Client: My target is a cupin type-2 domain-containing protein: MAAAEPTYDRTDSNSRPLPTVQPLYHHKLVNCPGMSIIGVLVKFPPNGVSPPHRHGGASVSACLLQGTLHNKMNDDPMYTVQQGGTWLEKPGCHHKISANVSATEPATILATFVIETEKMEREGHAILVQVDEEYRDLVFPEPEGNML

The starting design is an 84-residue minibinder: SFFSALYEDAGLSAAQKLRRLKAYKEEMLREFDRERRRLEEAGGAAAEVELQALDRRYVQFMFAVDMYWYAFKRNYRKEEEARQ

Modelled complex:
Amino acid sequence: MAAAEPTYDRTDSNSRPLPTVQPLYHHKLVNCPGMSIIGVLVKFPPNGVSPPHRHGGASVSACLLQGTLHNKMNDDPMYTVQQGGTWLEKPGCHHKISANVSATEPATILATFVIETEKMEREGHAILVQVDEEYRDLVFPEPEGNML
Amino acid sequence: SFFSALYEDAGLSAAQKLRRLKAYKEEMLREFDRERRRLEEAGGAAAEVELQALDRRYVQFMFAVDMYWYAFKRNYRKEEEARQ
């Protein structure tokens, strides 16, 4: 069983802030009709923590471009991702922990989503980061300028 | 930005914020459509670069709209429940 895990805590948001979430592109896939690919840059400040969330039924291929991340999917054990590490989140995956390991350096994820175009259009772009119900009122901070 | 200023405005109810967000969304969508048509009519390699940048701005805009929409809708439900 996992030890103490850095779960999101509203009372701690100043010391463990939310990441920025910045969509970079949305392309309809001509070789996979009806499907779209969306790129999203998620940038954690030092000590940053995401609330538990899902991704609206998308398949998500992620790469850690910068830093070190605590990562926990579903009921699997938490693990640490090093810079350059990758992972897949299958449709319906519950991303329970996504937290910057470092108190001094940022961490940056490039997440690539594949999802039905009609579902995105019907349900809106916010389903890309579908936070658990108790956190649905949270607003992610605005990104500062260019991400890259 | 429009979004953060609207979110932080303590003088507006959630219902007022929803109406303002909807109006802003509709205005900005017309501007995106106008600019897209202008670039498509101009054509060429430079216009193609600008169209890619416009598409990027569009998806960023729509994500922000939807995120704030959910936040205001939740506050609206709380305000309605408080009135009984």

How does it sit?

Consultant: Mostly along its third helix. Binder residues R56, V59, Q60 and F63 lie along the target strand from V21 to H26, while M62, F63 and D66 meet the target around H125. Binder Y7, M67 and Y68 gather at V139 in a target loop, where binder R74 also pairs with D137 and S1 hydrogen-bonds to E142. All structures and binding changes here come from a computational model, not from measurement.

Client: The first trial is Q60->E. Binder Q60 touches target Q22 and P23 and hydrogen-bonds to the P23 backbone. Would swapping to this variant improve our hit?

Consultant: No, it's a large predicted setback, with no reliable bound arrangement. Glutamine's amide can donate a hydrogen bond to a backbone carbonyl. Glutamate cannot, and probably leaves an unpaired charge in the interface.

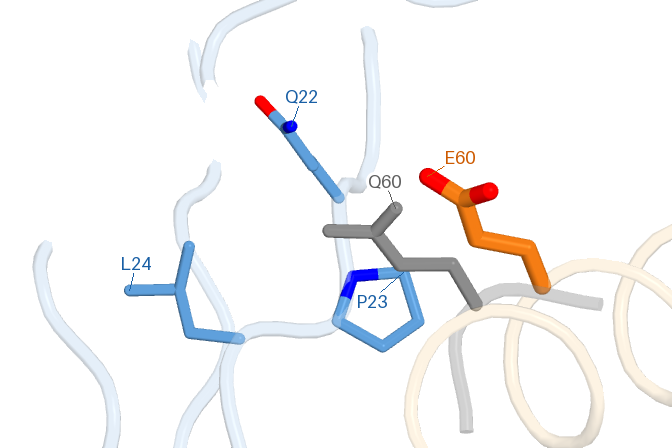
Q60->E beside target Q22, P23 and L24, with the old side chain gray, the new one orange and target residues blue. Throughout, dashed lines are the polar contacts of just the one model drawn; the discussion ignores those that don't recur across predictions.

Client: Binder R74 forms a salt bridge with target D137. Should R74->Y be avoided?

Consultant: No, it greatly boosts predicted binding, and this variant becomes the parent for further edits. Y74 rests against target R136 and D137, while binder Y7 and Y70 gain hydrogen bonds to the backbones of target D137 and E123. A broad ring may suit this loop better than a salt bridge competing with water.

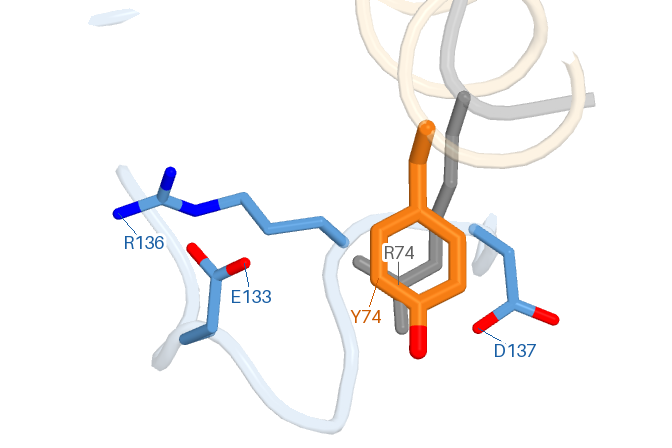
R74->Y with target E133, R136 and D137.

Client: Take Q60->F, Y68->F and Y74->I together. The old residues contact target P23, V139 and the R136 and D137 pair, respectively. Where does this variant stand relative to the parent?

Consultant: Far behind in the predictions, with no convincing placement. It removes an amide, a hydroxyl and an aromatic ring from the interface at once, so the blame can't be divided.

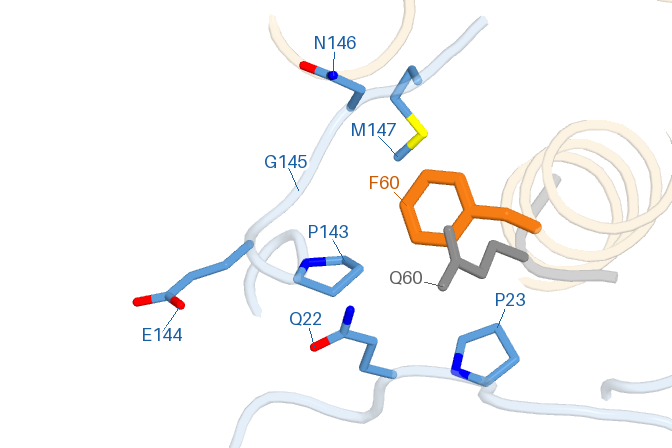
Q60->F, one of this trial's edits, near target Q22, P23, P143 and M147.

Client: Binder Y68 leans on target V139. Is the binder worse than the parent after Y68->D?

Consultant: Yes, it's expected to bind far worse, and no dependable complex emerges. A short, charged aspartate probably can't cover a nonpolar valine as the ring does, and target E142 nearby may repel it.

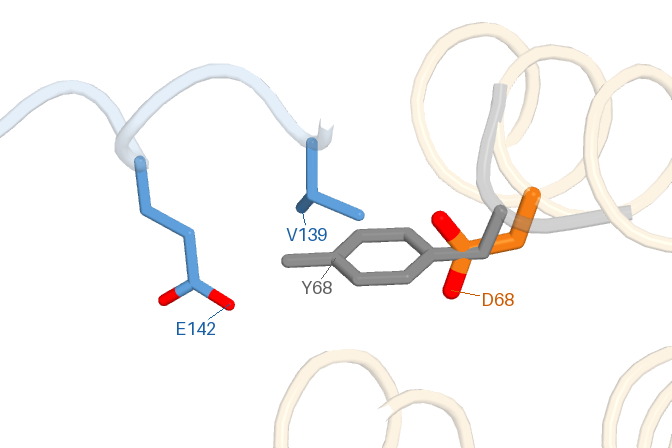
Y68->D with target V139 and E142.

Client: Next come S4->Y, Y68->L and A71->Q. Binder S4 grazes target E142, Y68 covers V139 and A71 meets D137. Would that combination improve our hit?

Consultant: No, the model sees a major setback and can't place the binder reliably. Losing the ring at 68 may contribute, but neither of the other edits can be cleared.

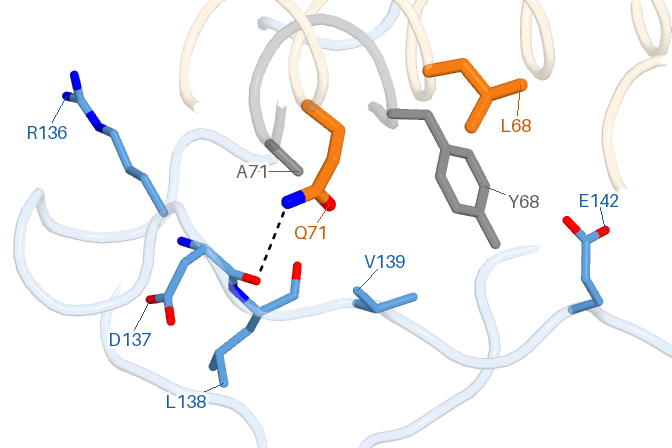
A71->Q and Y68->L near target D137, V139 and E142.

Client: What about Q60->F alone, replacing the glutamine bonded to target P23's backbone? Should we avoid it?

Consultant: Yes, predicted binding drops. F60 still touches target P23 and reaches P143 and L148, but its ring can't make the hydrogen bond. The added nonpolar contact apparently doesn't compensate for glutamine's fit.

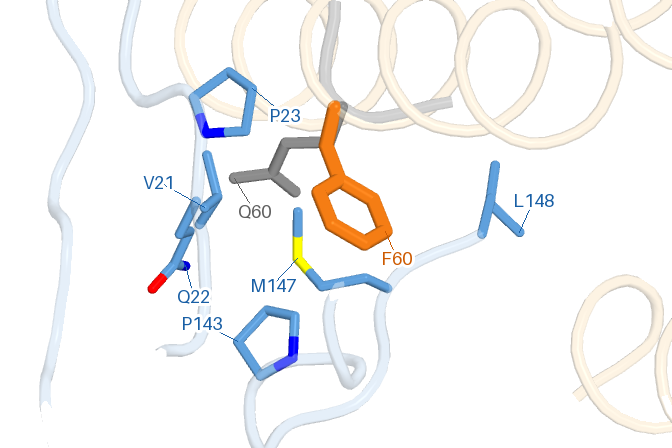
Q60->F among target P23, P143 and L148.

Client: Binder A71 sits against target D137. Where does A71->Y stand?

Consultant: Ahead of the parent in predicted binding, so it's carried forward. Y71 reaches target V139 and hydrogen-bonds to the F140 backbone, and binder Y68 gains a hydrogen bond to target E142. This hold on the loop seems to outweigh the loss of the bonds from binder Y7 and Q60 to the target backbone.

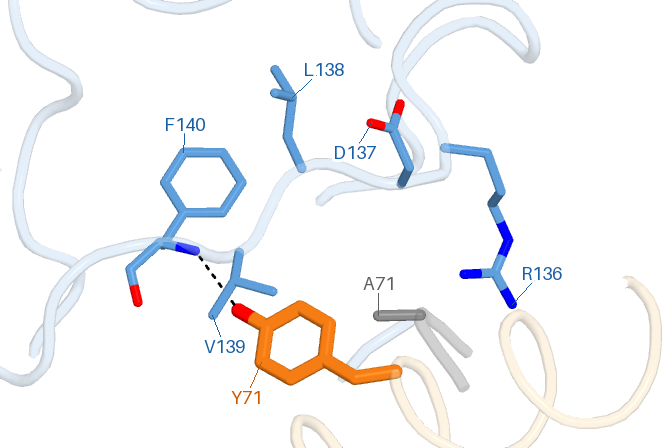
A71->Y beside target D137, V139 and F140.

Client: Now F32->Y, R57->K and D66->E. Binder F32 and R57 have no consistent target contact, while D66 touches target G124 and hydrogen-bonds to H125. Is this a worse binder?

Consultant: Yes, much worse by prediction, though the contacts don't clearly explain it. E66 keeps aspartate's interactions, and Y32 and K57 remain unengaged. Target R136 loses its contacts with binder Y70 and has the like-charged binder R77 nearby, which might contribute.

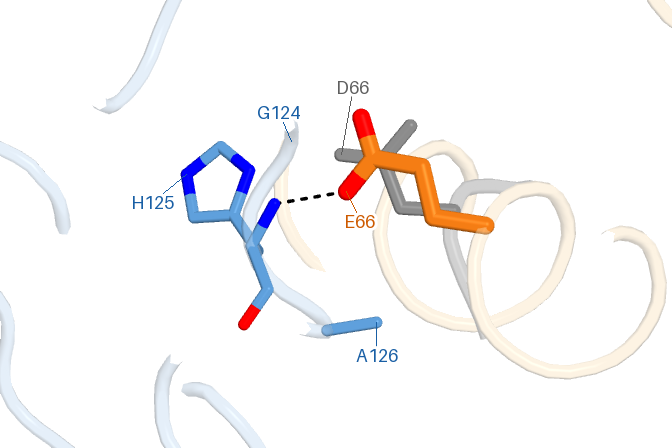
D66->E with target G124, H125 and A126.

Client: Another trial combines R57->D, Q60->W and F63->D. Binder R57 has no regular partner, Q60 touches target P23, and F63 spans V21, P23 and H125. Would swapping improve on the parent?

Consultant: No, it's a severe computed setback, without a trustworthy bound structure. Putting a charge where F63 covers a largely nonpolar patch is a plausible cause, but that edit isn't isolated.

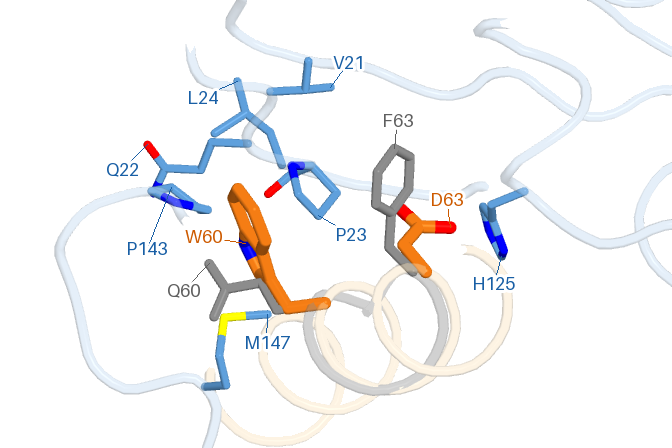
F63->D and Q60->W laid onto the parent's pose, near target V21, P23 and H125.

Client: Binder S4 hydrogen-bonds through its backbone to target E142. Should S4->R be avoided?

Consultant: Not necessarily; it's predicted to be neutral, and the parent stays. R4 only brushes E142, so the opposite charges apparently form no useful pair.

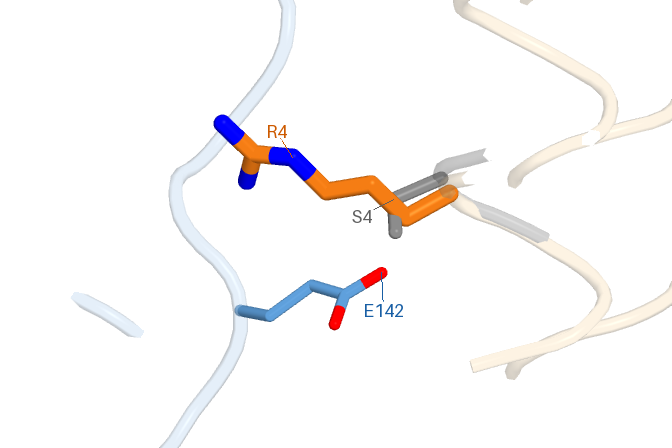
S4->R near target E142.

Client: Binder R57 has no lasting target contact in this parent. Where does R57->M stand?

Consultant: Level with the parent in the model, so it isn't kept. Methionine just skims target L148, probably too lightly to matter.

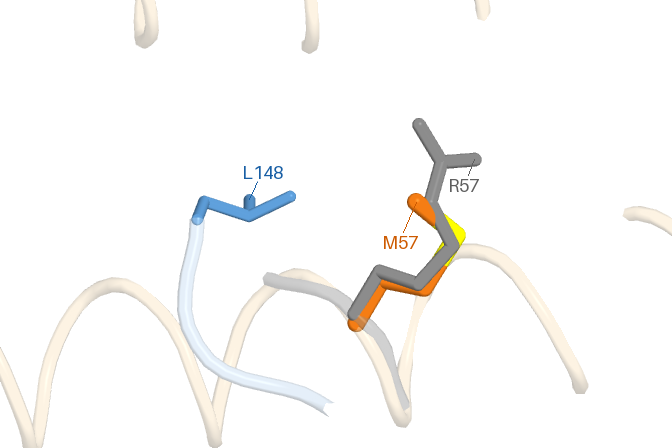
R57->M near target L148.

Client: Consider S4->R, D66->S and Y71->A together. Binder S4 bonds to target E142, D66 contacts G124 and H125, and Y71 contacts V139 and F140. Is the binder worse afterward?

Consultant: No, it's predicted to bind better, and all three edits enter the parent. S66 fits against target G124 through A126, hydrogen-bonding to the H125 and A126 backbones. A71 returns to target D137, R4 lightly touches V139 through E142, and binder Y7 and Q60 regain their bonds to the target backbone. Serine's compact fit is a plausible explanation, since S4->R alone is neutral and Y71->A undoes an earlier gain, but only the combination can be credited.

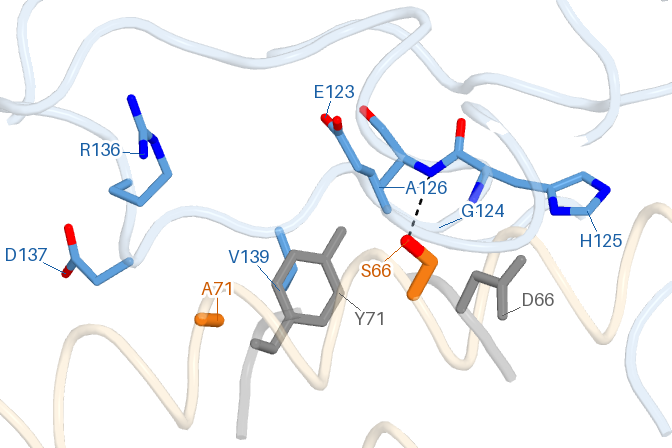
D66->S and Y71->A with target H125, A126, D137 and V139.

Client: In this parent, binder R57 rests on target L148. Would R57->E improve our hit?

Consultant: No, it's a lateral change in predicted binding, so R57 stays. E57 hardly reaches L148. Tolerating a charge reversal suggests that this position contributes little.

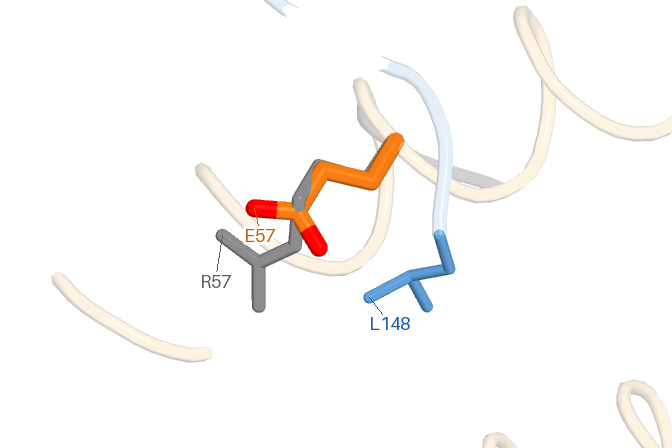
R57->E beside target L148.

Client: Binder V59 nestles against target P23, Y25 and H26. Should V59->Y be avoided?

Consultant: Yes, modelled binding drops sharply. Y59 keeps those neighbors and adds target H125, but binder M62 loses H125, and S1 and Q60 lose their hydrogen bonds to the target. The larger ring probably shifts the binder, and a new salt bridge from binder R4 to target E142 doesn't rescue it.

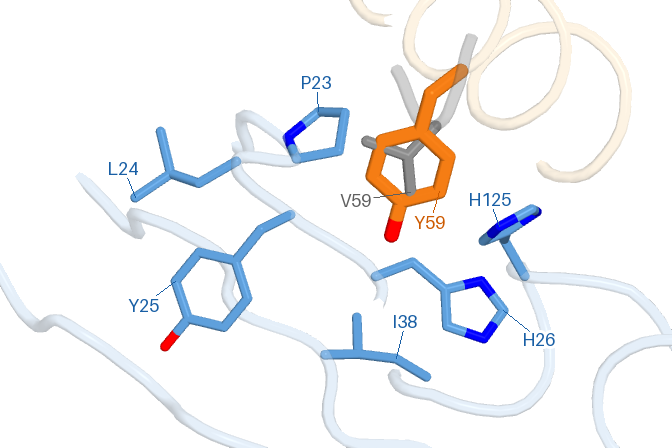
V59->Y among target P23, Y25, H26 and H125.

Client: Next are Y7->E, R56->M and Y68->D. Both binder tyrosines touch target V139, with Y7 bonding to the D137 backbone and Y68 to E142. Binder R56 lies on target L24. Where does this variant stand?

Consultant: Far behind the parent, as computed, with no credible docking. Replacing both rings with acids beside an already acidic loop probably costs packing and adds repulsion, though the individual effects are unresolved.

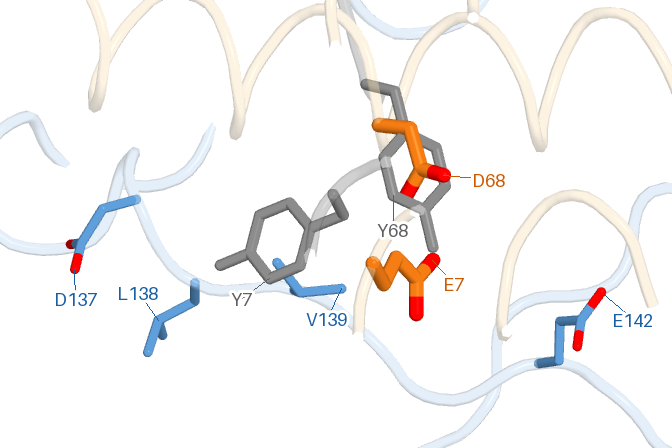
Y7->E and Y68->D near target D137, V139 and E142.

Client: Binder S66 hydrogen-bonds to the target backbone at H125 and A126. Is the binder worse after S66->F?

Consultant: Yes, it's expected to bind much worse, and its placement becomes uncertain. Phenylalanine has no hydroxyl for those bonds and is probably too bulky so close to the target backbone.

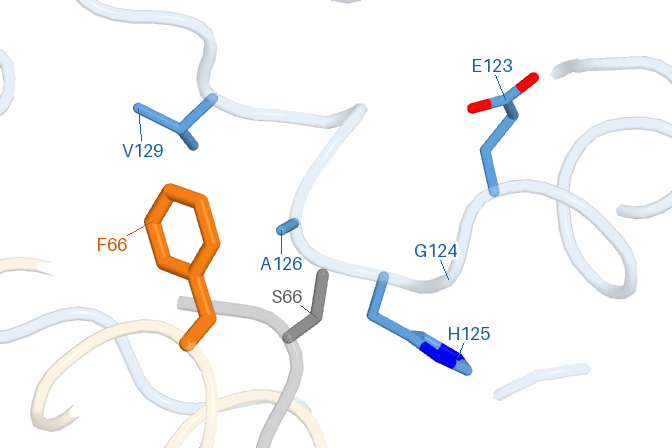
S66->F with target G124, H125 and A126.

Client: M28, on the binder's second helix, contacts target L148. Would swapping to M28->I be an improvement?

Consultant: No, the prediction is a sideways move, and the parent stays. I28 still meets L148, although binder R57 loses contact with it. Either nonpolar side chain seems adequate against this leucine.

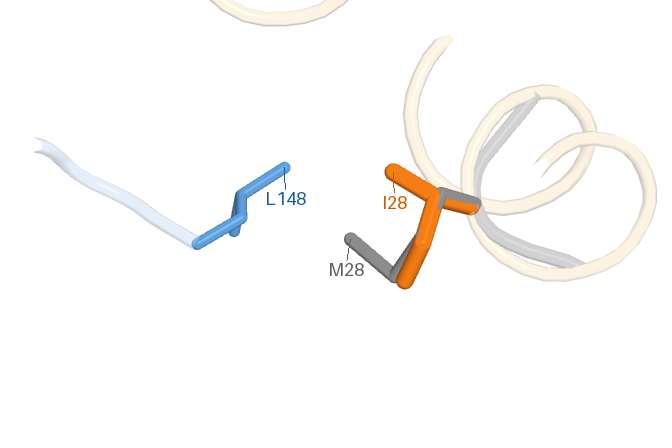
M28->I beside target L148.

Client: S66->Y replaces the binder serine tucked against target G124, H125 and A126. Should it be avoided?

Consultant: Yes, predicted binding falls steeply. Y66 touches target E123 and G124 and lacks serine's backbone bonds. Binder V59 also loses target Y25 and H26, and M62 loses H125, suggesting that the ring pushes this stretch of helix away.

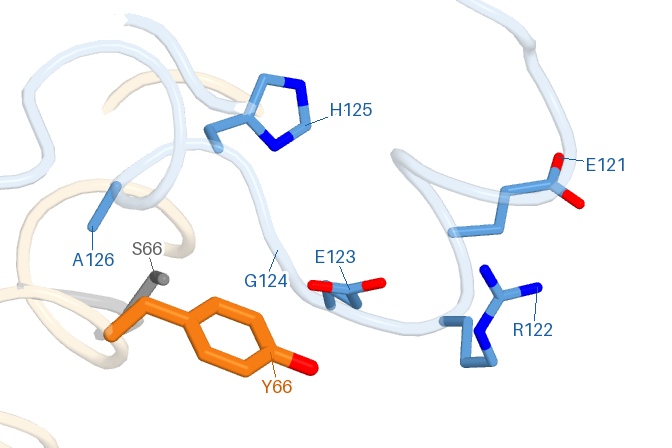
S66->Y near target E123, G124, H125 and A126.

Client: Which design ranks best overall?

Consultant: The one that differs from the start by S4->R, D66->S and R74->Y: SFFRALYEDAGLSAAQKLRRLKAYKEEMLREFDRERRRLEEAGGAAAEVELQALDRRYVQFMFAVSMYWYAFKYNYRKEEEARQ

It's predicted to bind far better than the start, with a confidently modelled interface. Its third helix still makes most of the contacts, and binder Y24, M28, F32, R57 and F61 gather around target L148.

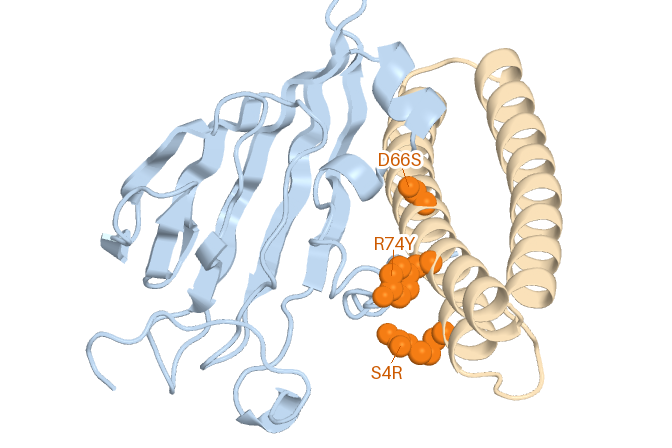
The whole final complex, with the target pale blue, the binder pale orange and side chains that differ from the start as orange spheres.

Client: So what does this target want from a binder?

Consultant: The predictions favor a helix lying close along the target's P23 strand and its G124 to A126 segment. On the binder, that means a compact valine at 59, a neutral hydrogen-bonding glutamine at 60 and a small polar residue such as serine at 66. F63 appears to supply the nonpolar center, though it's never edited alone.

Along the target loop from R136 to E142, they favor tyrosines at binder positions 68 and 74, and probably at 7. Position 71 accommodates alanine or tyrosine, while 4, 28 and 57 tolerate the single edits tried. They argue against aromatic bulk at 59, 60 and 66, and against acidic side chains at 60 and 68.